# Designing a nanobody against arsenate reductase

Target, arsenate reductase: MKSLNKIKVYEKPTCTTCRKIAKAFSELGVDFEKINYYIDPFTKSKLKSLLIKMKMKPSELLRKNDEAFKKLKSQIEKLNENEILDLMIKNPDLVQRPIVEKGDKAILARPPERIKEII

Starting nanobody, numbered sequentially along the chain: EVQLQASGGGLVQAGGSLRLSCAASRSLESLLGWGWYRQAPGKQRELVASITSDGGKNYPDSVKGRFAISRDNAENTVYLQMNSLKPEDTAVYYCNTYTSSLTNFWGQGTQVTVSS

In silico complex, binder last:
């Protein structure tokens, strides 16, 4: 039995939006898996795959209100998209969450209403 | 704000059928999904059917094949068709809905009693 259509939520557990999504999915009986990308870090190929599915460039996935971004802002401004992707792999605080993946689709659930695109 | 009205409960013989309704005050397209729950005395409330905005349906094994959730977007209504009813299906049945902003709302319960 393939699990490729199982919904995956890439998250940090302390994120409020992440918790709200998990509660809604549980109460609607949606089959899903939570992936804490601080414990199970993105590989470059995985994050690139998610960006393709979301139709986003690495720069669009940056968490610009975070202290990690603010510290690295001048460096990031000099980087191309591939270099930004590499920086995000090394610095998970730079990555916006939650990301919701189902099969060939993925979305950044900000605002959370975007979940309707997946379910 | 979503207002829900549940109806259709009653007394039925084992092997019979009932159809519950839950009407919403606004379009189902603004909703993430619907759920039907039941609670029997001394038990925790349990999900018995759900339908998400994409039309996906979920059932626990205890009712799979006997219960069917459906919706009518023109009437802003969600239904629960309950077939092959058993005494163990006796419970108060509740509907809820989740908005796309991840807030949920509950309807009032309706009693379903299945006699042997």
């Amino acid at each position: 039995m393939k699990s490729l259509n199982k919904i995956k939520v890439y998250e940090k557990p302390t994120c409020t939006t992440c918790r709200k999504i998990a509660k809604a999915f549980s109460e609607l009986g949606v089959d899903f898996e939570k992936i804490n990308y601080y414990i199970d870090p993105f590989t470059k190929s995985k994050l690139k795959s998610l960006l393709i599915k979301m139709k986003m460039k690495p720069s669009e996935l940056l968490r610009k209100n975070d202290e990690a971004f603010k510290k690295l802002k001048s460096q990031i401004e000099k980087l191309n998209e591939n270099e930004i992707l590499d920086l995000m792999i090394k610095n998970p605080d730079l990555v916006q969450r939650p990301i919701v993946e189902k099969g060939d689709k993925a979305i950044l659930a900000r605002p959370p209403e975007r979940i309707k695109e997946i379910i | 704000e979503v207002q829900l009205q549940a109806s259709g409960g009653g007394l039925v013989q084992a092997g019979g059928s009932l159809r519950l309704s839950c009407a919403a005050s606004r379009s189902l397209e603004s909703l993430l999904g619907w759920g039907w729950y039941r609670q029997a005395p001394g038990k925790q409330r349990e999900l018995v059917a759900s339908i998400t905005s994409d039309g996906g349906k979920n059932y626990p094994d205890s009712v799979k094949g006997r219960f069917a959730i459906s919706r009518d977007n023109a009437e802003n209504t969600v239904y629960l068709q309950m077939n092959s009813l058993k005494p163990e299906d006796t419970a108060v049945y509740y509907c809820n809905t989740y908005t796309s902003s991840l807030t949920n709302f509950w309807g009032q319960g309706t009693q379903v009693t299945v006699s042997s």

Every structure here is modelled and every effect on binding is a prediction, not a measurement.

## Candidate 1

Is p.Thr52Leu, in the binder's CDR2, favourable or unfavourable for binding?

Prediction: Favourable, and this becomes the running best.

Threonine rests against target Ile119, whereas leucine meets target Leu28 and Val30. A larger nonpolar side chain probably suits this hydrophobic patch, even though binder Asn104 loses its hydrogen bond to target Glu27.

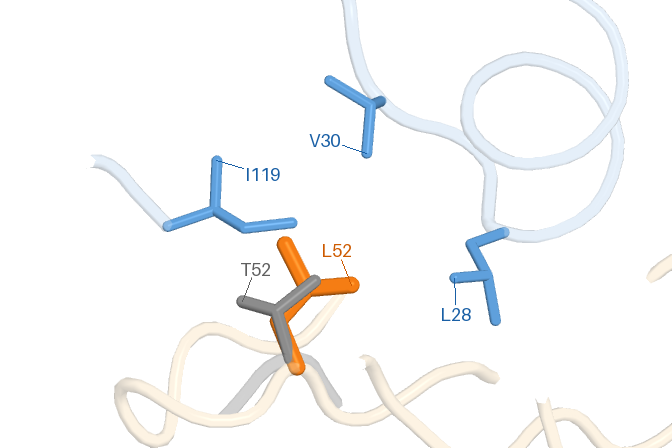
The p.Thr52Leu site, with the old side chain gray, the new one orange, and target Leu28, Val30 and Ile119 blue. Each close-up shows one of several predicted models, with close polar atoms joined by dashes; some don't hold up in repeat predictions, and the text doesn't count them.

## Candidate 2

Do p.Trp34Asn in CDR1 and p.Ser50Ile in CDR2 make the binder stick better?

Prediction: No, they make binding far worse.

Binder Trp34 grazes target Leu28, while binder Ser50 lies against that residue and hydrogen-bonds to its backbone. The variant cannot be placed reliably. Losing the serine hydroxyl or the tryptophan's bulk could be responsible, but the effects cannot be separated.

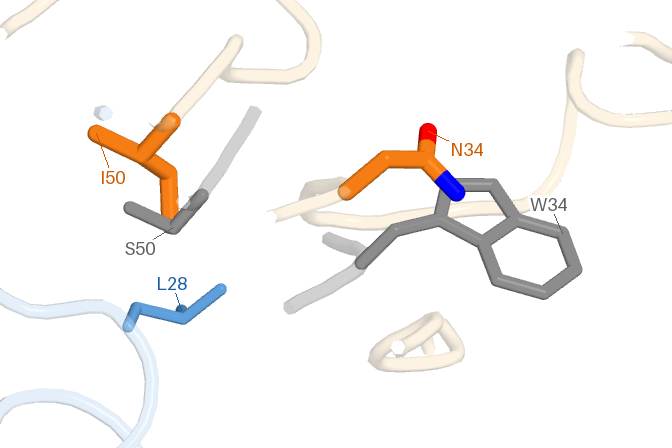
Mutations p.Trp34Asn and p.Ser50Ile beside target Leu28.

## Candidate 3

Can you tell whether p.Leu32Asn, in CDR1, improves or worsens binding?

Prediction: It worsens it greatly.

Leucine sits against target Ile115 and Ile119; with asparagine, no dependable binding arrangement emerges. A polar amide is probably a poor match for these hydrocarbon side chains, which offer it no hydrogen bonds.

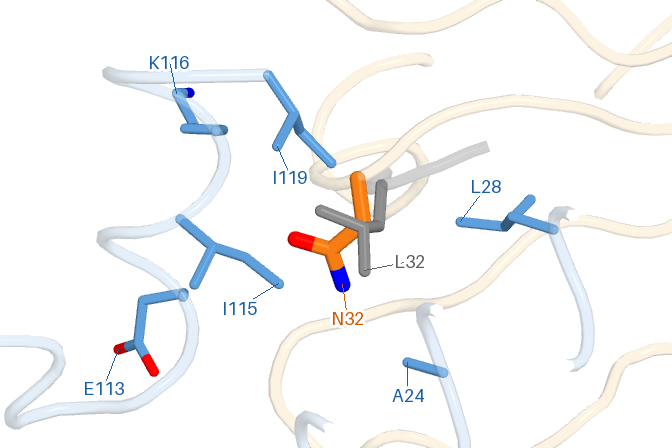
The p.Leu32Asn site with target Leu28, Ile115 and Ile119.

## Candidate 4

Would swapping the running best for the CDR3 variant p.Ser100Lys improve our hit?

Prediction: No, it is a setback.

Serine contacts target Glu113 and Lys116 and shares a backbone hydrogen bond with Glu113. Lysine keeps only the packing against Glu113, forming no salt bridge. Binder Leu102 gains contact with target Ile115, apparently too little to compensate.

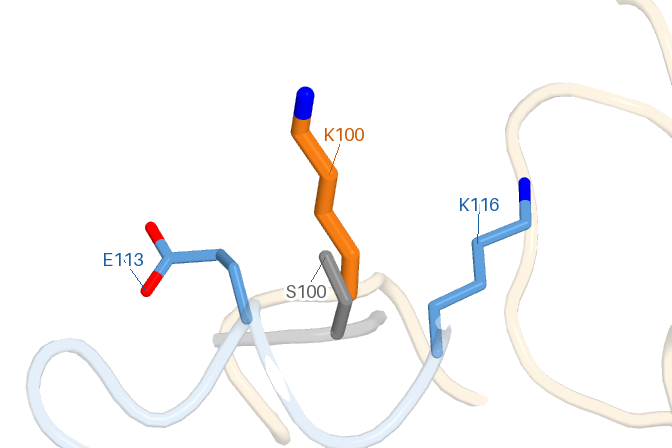
Mutation p.Ser100Lys near target Glu113 and Lys116.

## Candidate 5

Does the CDR1 variant p.Gly33Asp outperform the running best at binding?

Prediction: No, it underperforms by a wide margin.

Glycine just brushes target Leu28, and the aspartate variant has no convincing placement. There may be little room for a side chain here, especially a charged one beside a hydrophobic residue.

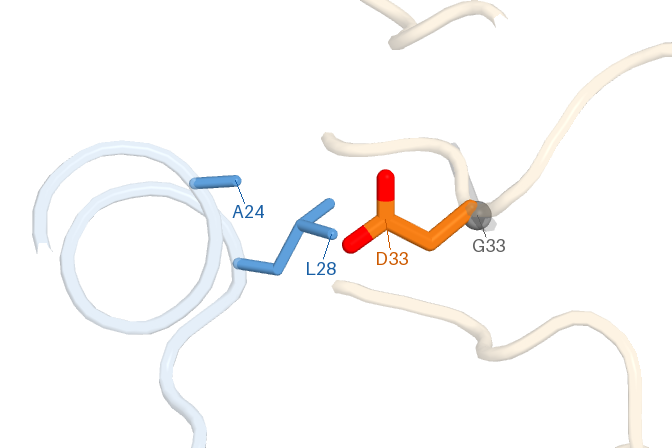
The p.Gly33Asp variant laid onto the earlier pose, with target Ala24 and Leu28.

## Candidate 6

Do p.Leu31Ile and p.Gly35Asp, both in CDR1, damage binding?

Prediction: They do; binding suffers severely.

Binder Leu31 and Gly35 lightly touch target Lys116 and Leu28, respectively. After mutation, the complex is too uncertain to interpret. Replacing glycine with a charged residue is the more drastic change, but neither mutation is tested alone.

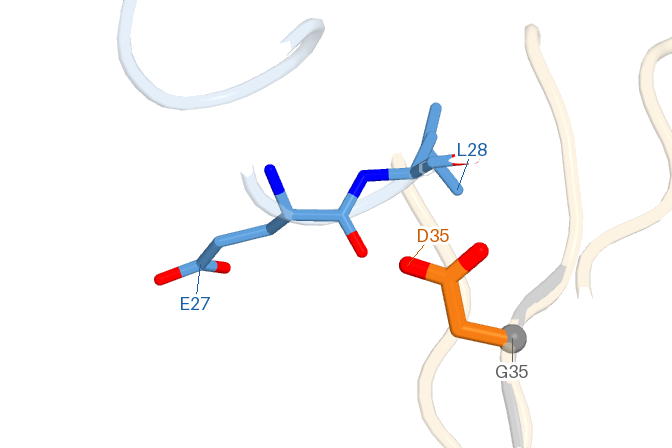
Mutation p.Gly35Asp overlaid on the earlier pose, with target Glu27 and Leu28.

## Candidate 7

Is p.Leu102Asp, in CDR3, favourable or unfavourable for binding?

Prediction: Strongly unfavourable.

Leucine nestles against target Lys20, Ile21 and Pro112, while aspartate holds no lasting contact. A nearby lysine might seem to invite an acid, but this patch appears to reward nonpolar packing, to which lysine's hydrocarbon stem can contribute.

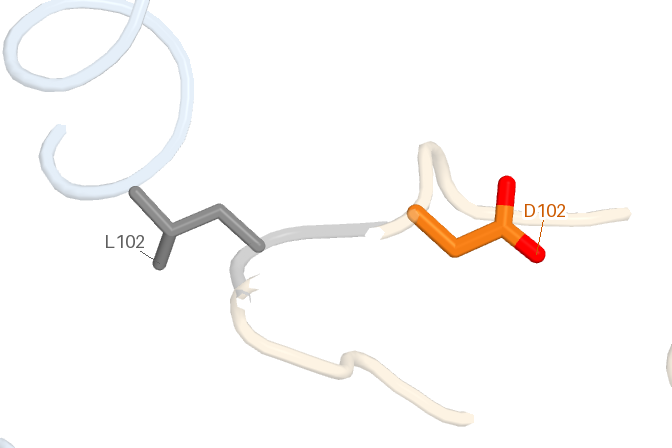
The p.Leu102Asp site, with the old binder laid onto the new pose.

## Candidate 8

In your view, do p.Asn58His in CDR2 and p.Asn104Gly in CDR3 make the binder stick better?

Prediction: Yes, binding improves, and both join Leu52 in the running best.

Binder Asn58 skims target Leu28 and Gly29, and histidine skims only Gly29. Binder Asn104 has a faint contact with target Glu27 that glycine lacks. These contacts do not explain the gain, and neither mutation can take sole credit.

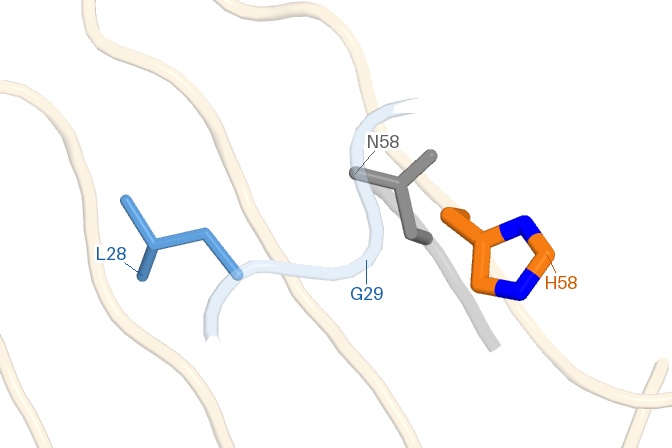
Mutation p.Asn58His beside target Leu28 and Gly29.

## Candidate 9

Do p.Tyr98Arg and p.Ser100Ala, both in CDR3, improve or worsen binding?

Prediction: They worsen it sharply.

Binder Tyr98 covers target Ala24, Glu27 and Leu28 and hydrogen-bonds to Glu27. Arginine forms a salt bridge with Glu27 but packs only against Ala24. Binder Ala100 still touches target Glu113, without serine's backbone hydrogen bond or its contact with target Lys116. Although binder Leu32 gains target Leu28, the losses seem to dominate, and either mutation could be responsible.

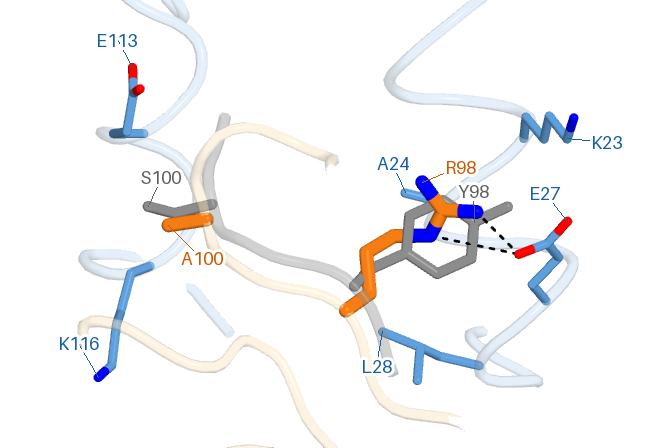
Mutations p.Tyr98Arg and p.Ser100Ala with target Ala24, Glu27, Leu28, Glu113 and Lys116.

## Candidate 10

Would adopting p.Leu52Ile, in CDR2, improve our hit?

Prediction: No, it is a lateral change, so leucine stays.

Leucine presses against target Leu28 and Val30, while isoleucine only brushes these and Ile119. Nonpolar bulk may matter more here than an exact fit.

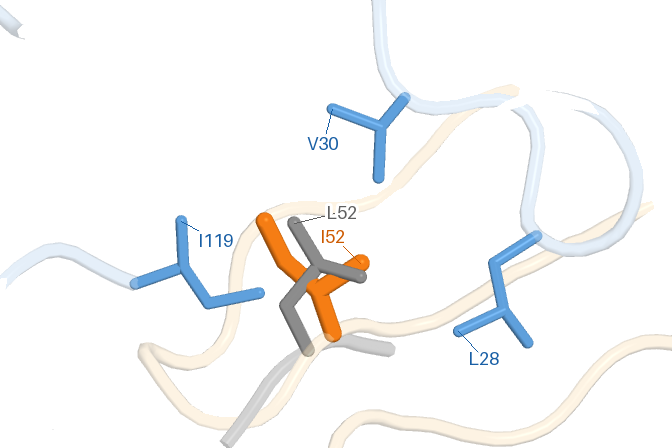
The p.Leu52Ile site with target Leu28, Val30 and Ile119.

## Candidate 11

Does the CDR1 variant p.Leu32Pro outperform the running best?

Prediction: No, it underperforms.

Proline keeps leucine's contact with target Ile115 but loses Ile119. Elsewhere, binder Ser100 loses target Lys116, and binder Leu102 gains target Ile115. Proline's nonpolar ring may be better tolerated than asparagine, yet too short or rigid to replace leucine.

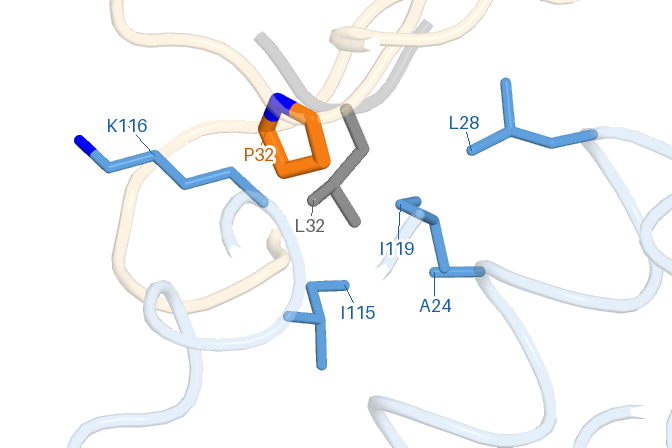
Mutation p.Leu32Pro near target Ile115, Lys116 and Ile119.

## Candidate 12

Does p.Ser100Tyr, in CDR3, damage binding?

Prediction: It doesn't; binding improves, and Tyr100 enters the running best.

Tyrosine retains serine's packing against target Glu113 and Lys116 and adds Ile115. It gives up the backbone hydrogen bond with Glu113 but bonds to the backbone of target Ile119. A broad ring with a polar tip plausibly suits this mixed surface.

Other contacts shift too. Binder Leu32 trades target Ile115 for Phe25 and Leu28, framework Arg45 gains a salt bridge with target Glu27, and binder Asp54 loses its backbone hydrogen bond with target Ile119.

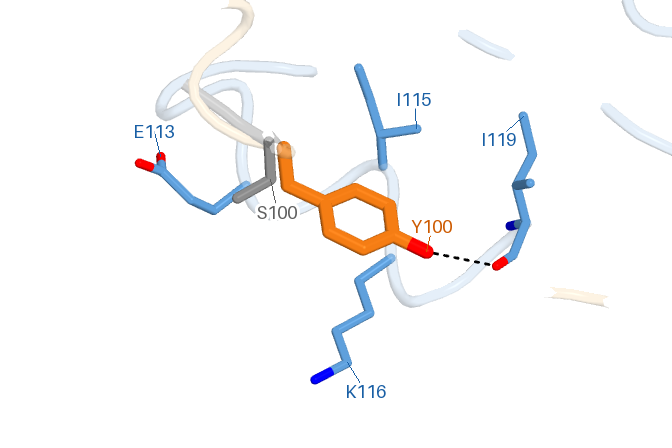
Mutation p.Ser100Tyr with target Glu113, Ile115, Lys116 and Ile119.

## Candidate 13

Is p.Tyr100Lys, at the same position, favourable or unfavourable for binding?

Prediction: Unfavourable.

Lysine still meets target Glu113 and Lys116, but loses Ile115 and the hydrogen bond to Ile119. Binder Leu32 leaves target Phe25 and Leu28 for Lys116, and binder Arg45 loses its salt bridge. New contacts, including a hydrogen bond from binder Asn96 to the backbone of target Glu27, apparently cannot compensate.

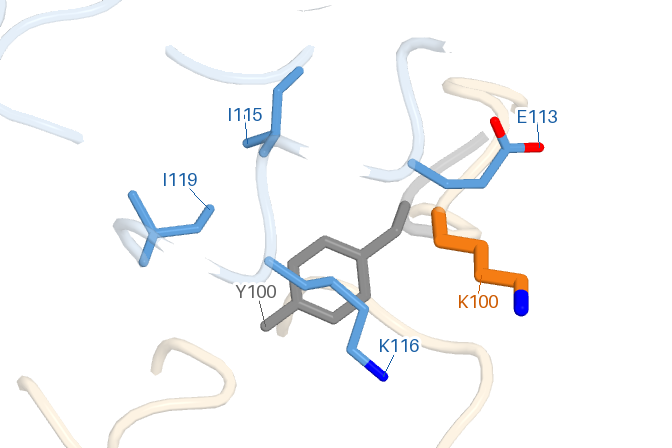
The p.Tyr100Lys site with target Glu113, Ile115, Lys116 and Ile119.

## Candidate 14

Does p.Ser30Phe, in CDR1, make the binder stick better?

Prediction: No, binding stays roughly where it is, and serine remains.

Neither residue engages the target consistently, so the added ring probably has nothing to pack against. Binder His58 loses contact with target Gly29 at no evident cost.

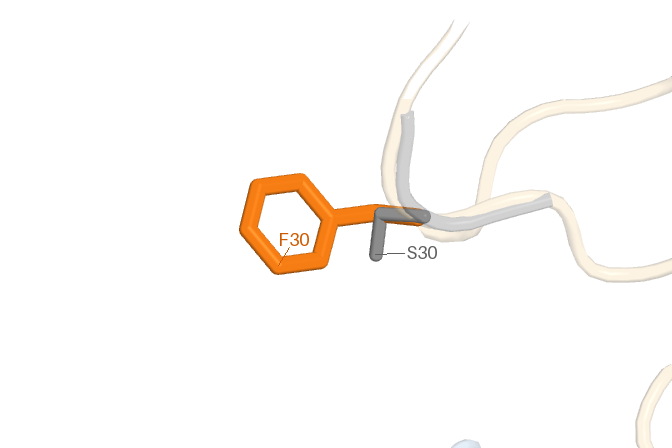
A close-up of p.Ser30Phe, with no target residue near enough to draw.

## Candidate 15

Can you tell whether p.Leu32Ile, in CDR1, improves or worsens binding?

Prediction: Neither; it looks neutral, and leucine is kept.

Leucine contacts target Phe25, Leu28 and Ile119, but isoleucine retains only Leu28. Binder Leu52 also loses target Leu28 and Ile119, and binder Arg45 loses its salt bridge. These losses do not explain the tie, though preserving hydrophobic bulk may help.

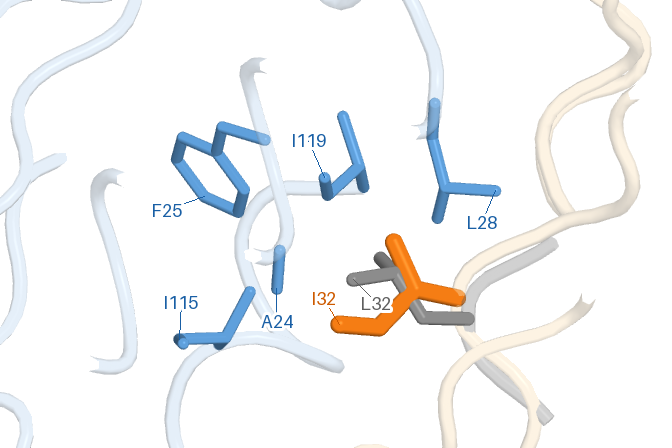
Mutation p.Leu32Ile near target Phe25, Leu28 and Ile119.

## Candidate 16

Would swapping the running best for the CDR3 variant p.Tyr100Leu improve our hit?

Prediction: No, it is a setback.

Like lysine, leucine keeps target Glu113 and Lys116 but misses Ile115 and the hydrogen bond to Ile119. Binder Arg45 loses its salt bridge, and binder His58 its packing against target Gly29. Hydrophobicity alone seems unable to replace tyrosine's reach and hydroxyl.

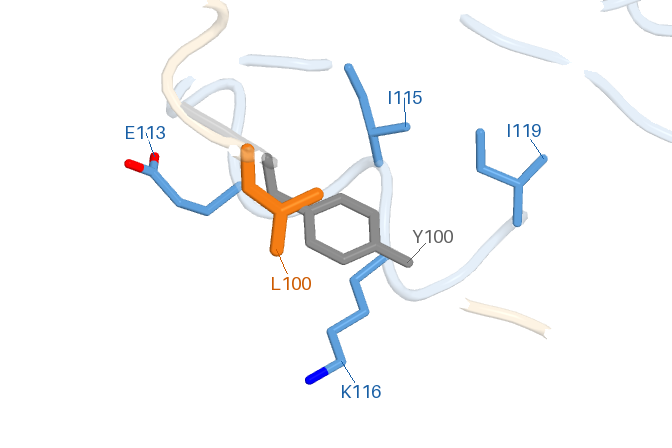
Mutation p.Tyr100Leu with target Glu113, Ile115, Lys116 and Ile119.

## Candidate 17

Does combining p.Asp54Tyr in CDR2 with p.Leu102Asn in CDR3 outperform the running best?

Prediction: No, it falls far short.

Binder Asp54 forms a salt bridge with target Lys102 and touches Ile119, while binder Leu102 rests on target Lys20, Ile21 and Pro112. The variant yields no trustworthy complex. Making the leucine polar echoes candidate 7, although losing the aspartate may also contribute.

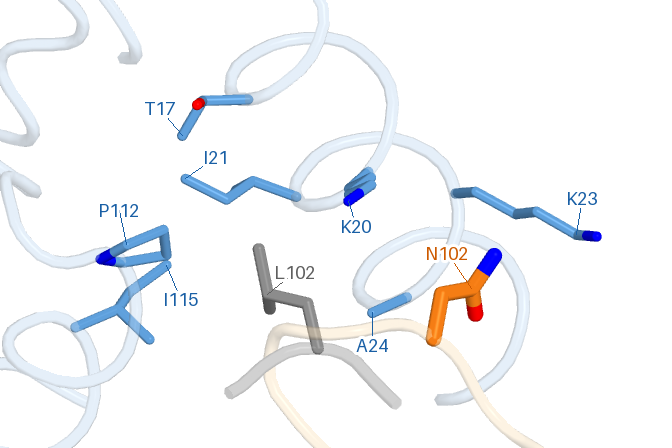
The p.Leu102Asn site with target Lys20, Ile21 and Pro112.

## Candidate 18

Does p.Asp54Asn, in CDR2, damage binding?

Prediction: It doesn't; binding is stable, and the running best keeps aspartate.

Asparagine preserves the contact with target Ile119 but loses the salt bridge to target Lys102. That charge pair seems dispensable, perhaps because water competes for both partners.

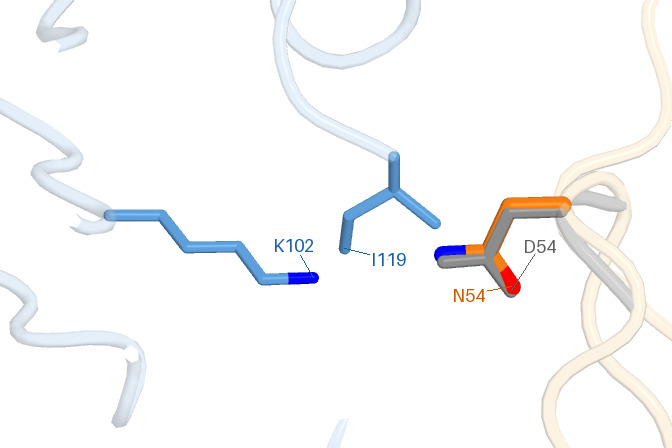
Mutation p.Asp54Asn beside target Lys102 and Ile119.

## Candidate 19

Is p.Tyr98Trp, in CDR3, favourable or unfavourable for binding?

Prediction: Neither; it looks neutral, so tyrosine stays.

Tryptophan reproduces tyrosine's packing against target Ala24, Glu27 and Leu28 and its hydrogen bond to Glu27, and also reaches target Lys23. Binder Asn96 gains a hydrogen bond to target Glu27. These gains may be offset as binder Arg45 and Asp54 lose their salt bridges and binder His58 leaves target Gly29.

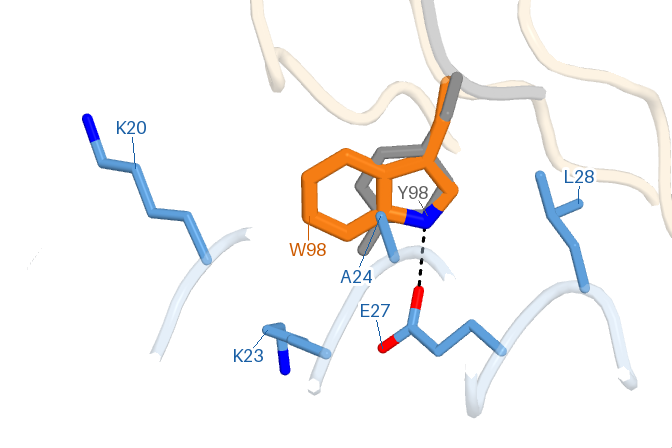
Mutation p.Tyr98Trp with target Lys23, Ala24, Glu27 and Leu28.

## What does this target want from a binder?

The overall best is candidate 12, which carries p.Thr52Leu, p.Asn58His, p.Ser100Tyr and p.Asn104Gly. It is predicted to bind far better than the starting nanobody, with a confidently modelled interface.

Final sequence: EVQLQASGGGLVQAGGSLRLSCAASRSLESLLGWGWYRQAPGKQRELVASILSDGGKHYPDSVKGRFAISRDNAENTVYLQMNSLKPEDTAVYYCNTYTYSLTGFWGQGTQVTVSS

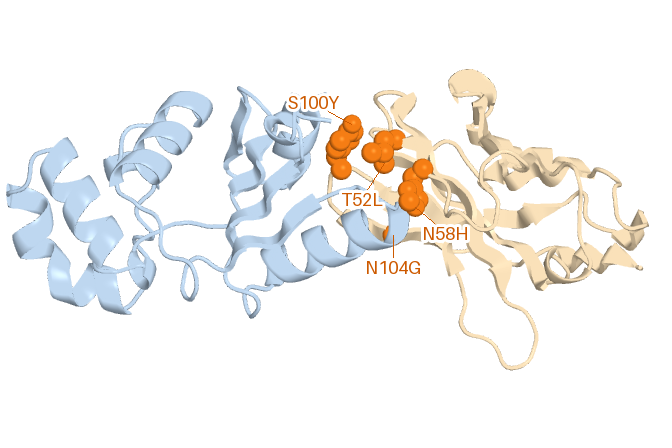
The final complex, with the target pale blue, the binder pale orange and the side chains that differ from the start as orange spheres.

The predictions favour nonpolar side chains on the target's hydrophobic patches. Binder Leu32 covers target Phe25, Leu28 and Ile119, and binder Leu52 covers target Leu28, Val30 and Ile119, with isoleucine tolerated at either position. Binder Leu102 serves the patch at target Lys20, Ile21 and Pro112.

They also favour aromatic side chains that can hydrogen-bond: tyrosine or tryptophan at binder position 98, against the target helix bearing Glu27, and tyrosine at binder position 100, reaching the backbone of target Ile119. Binder Tyr37, Ser50 and Ser53 add hydrogen bonds to the target backbone, though none is tested alone. Binder position 54 accepts aspartate or asparagine, and His58 and Gly104 are supported only as a pair.

In the binder, the predictions argue against asparagine or proline at 32, aspartate at 33 or 102, and lysine or leucine at 100. Overall, preserving hydrophobic and aromatic packing appears to matter more for predicted binding than securing any one salt bridge.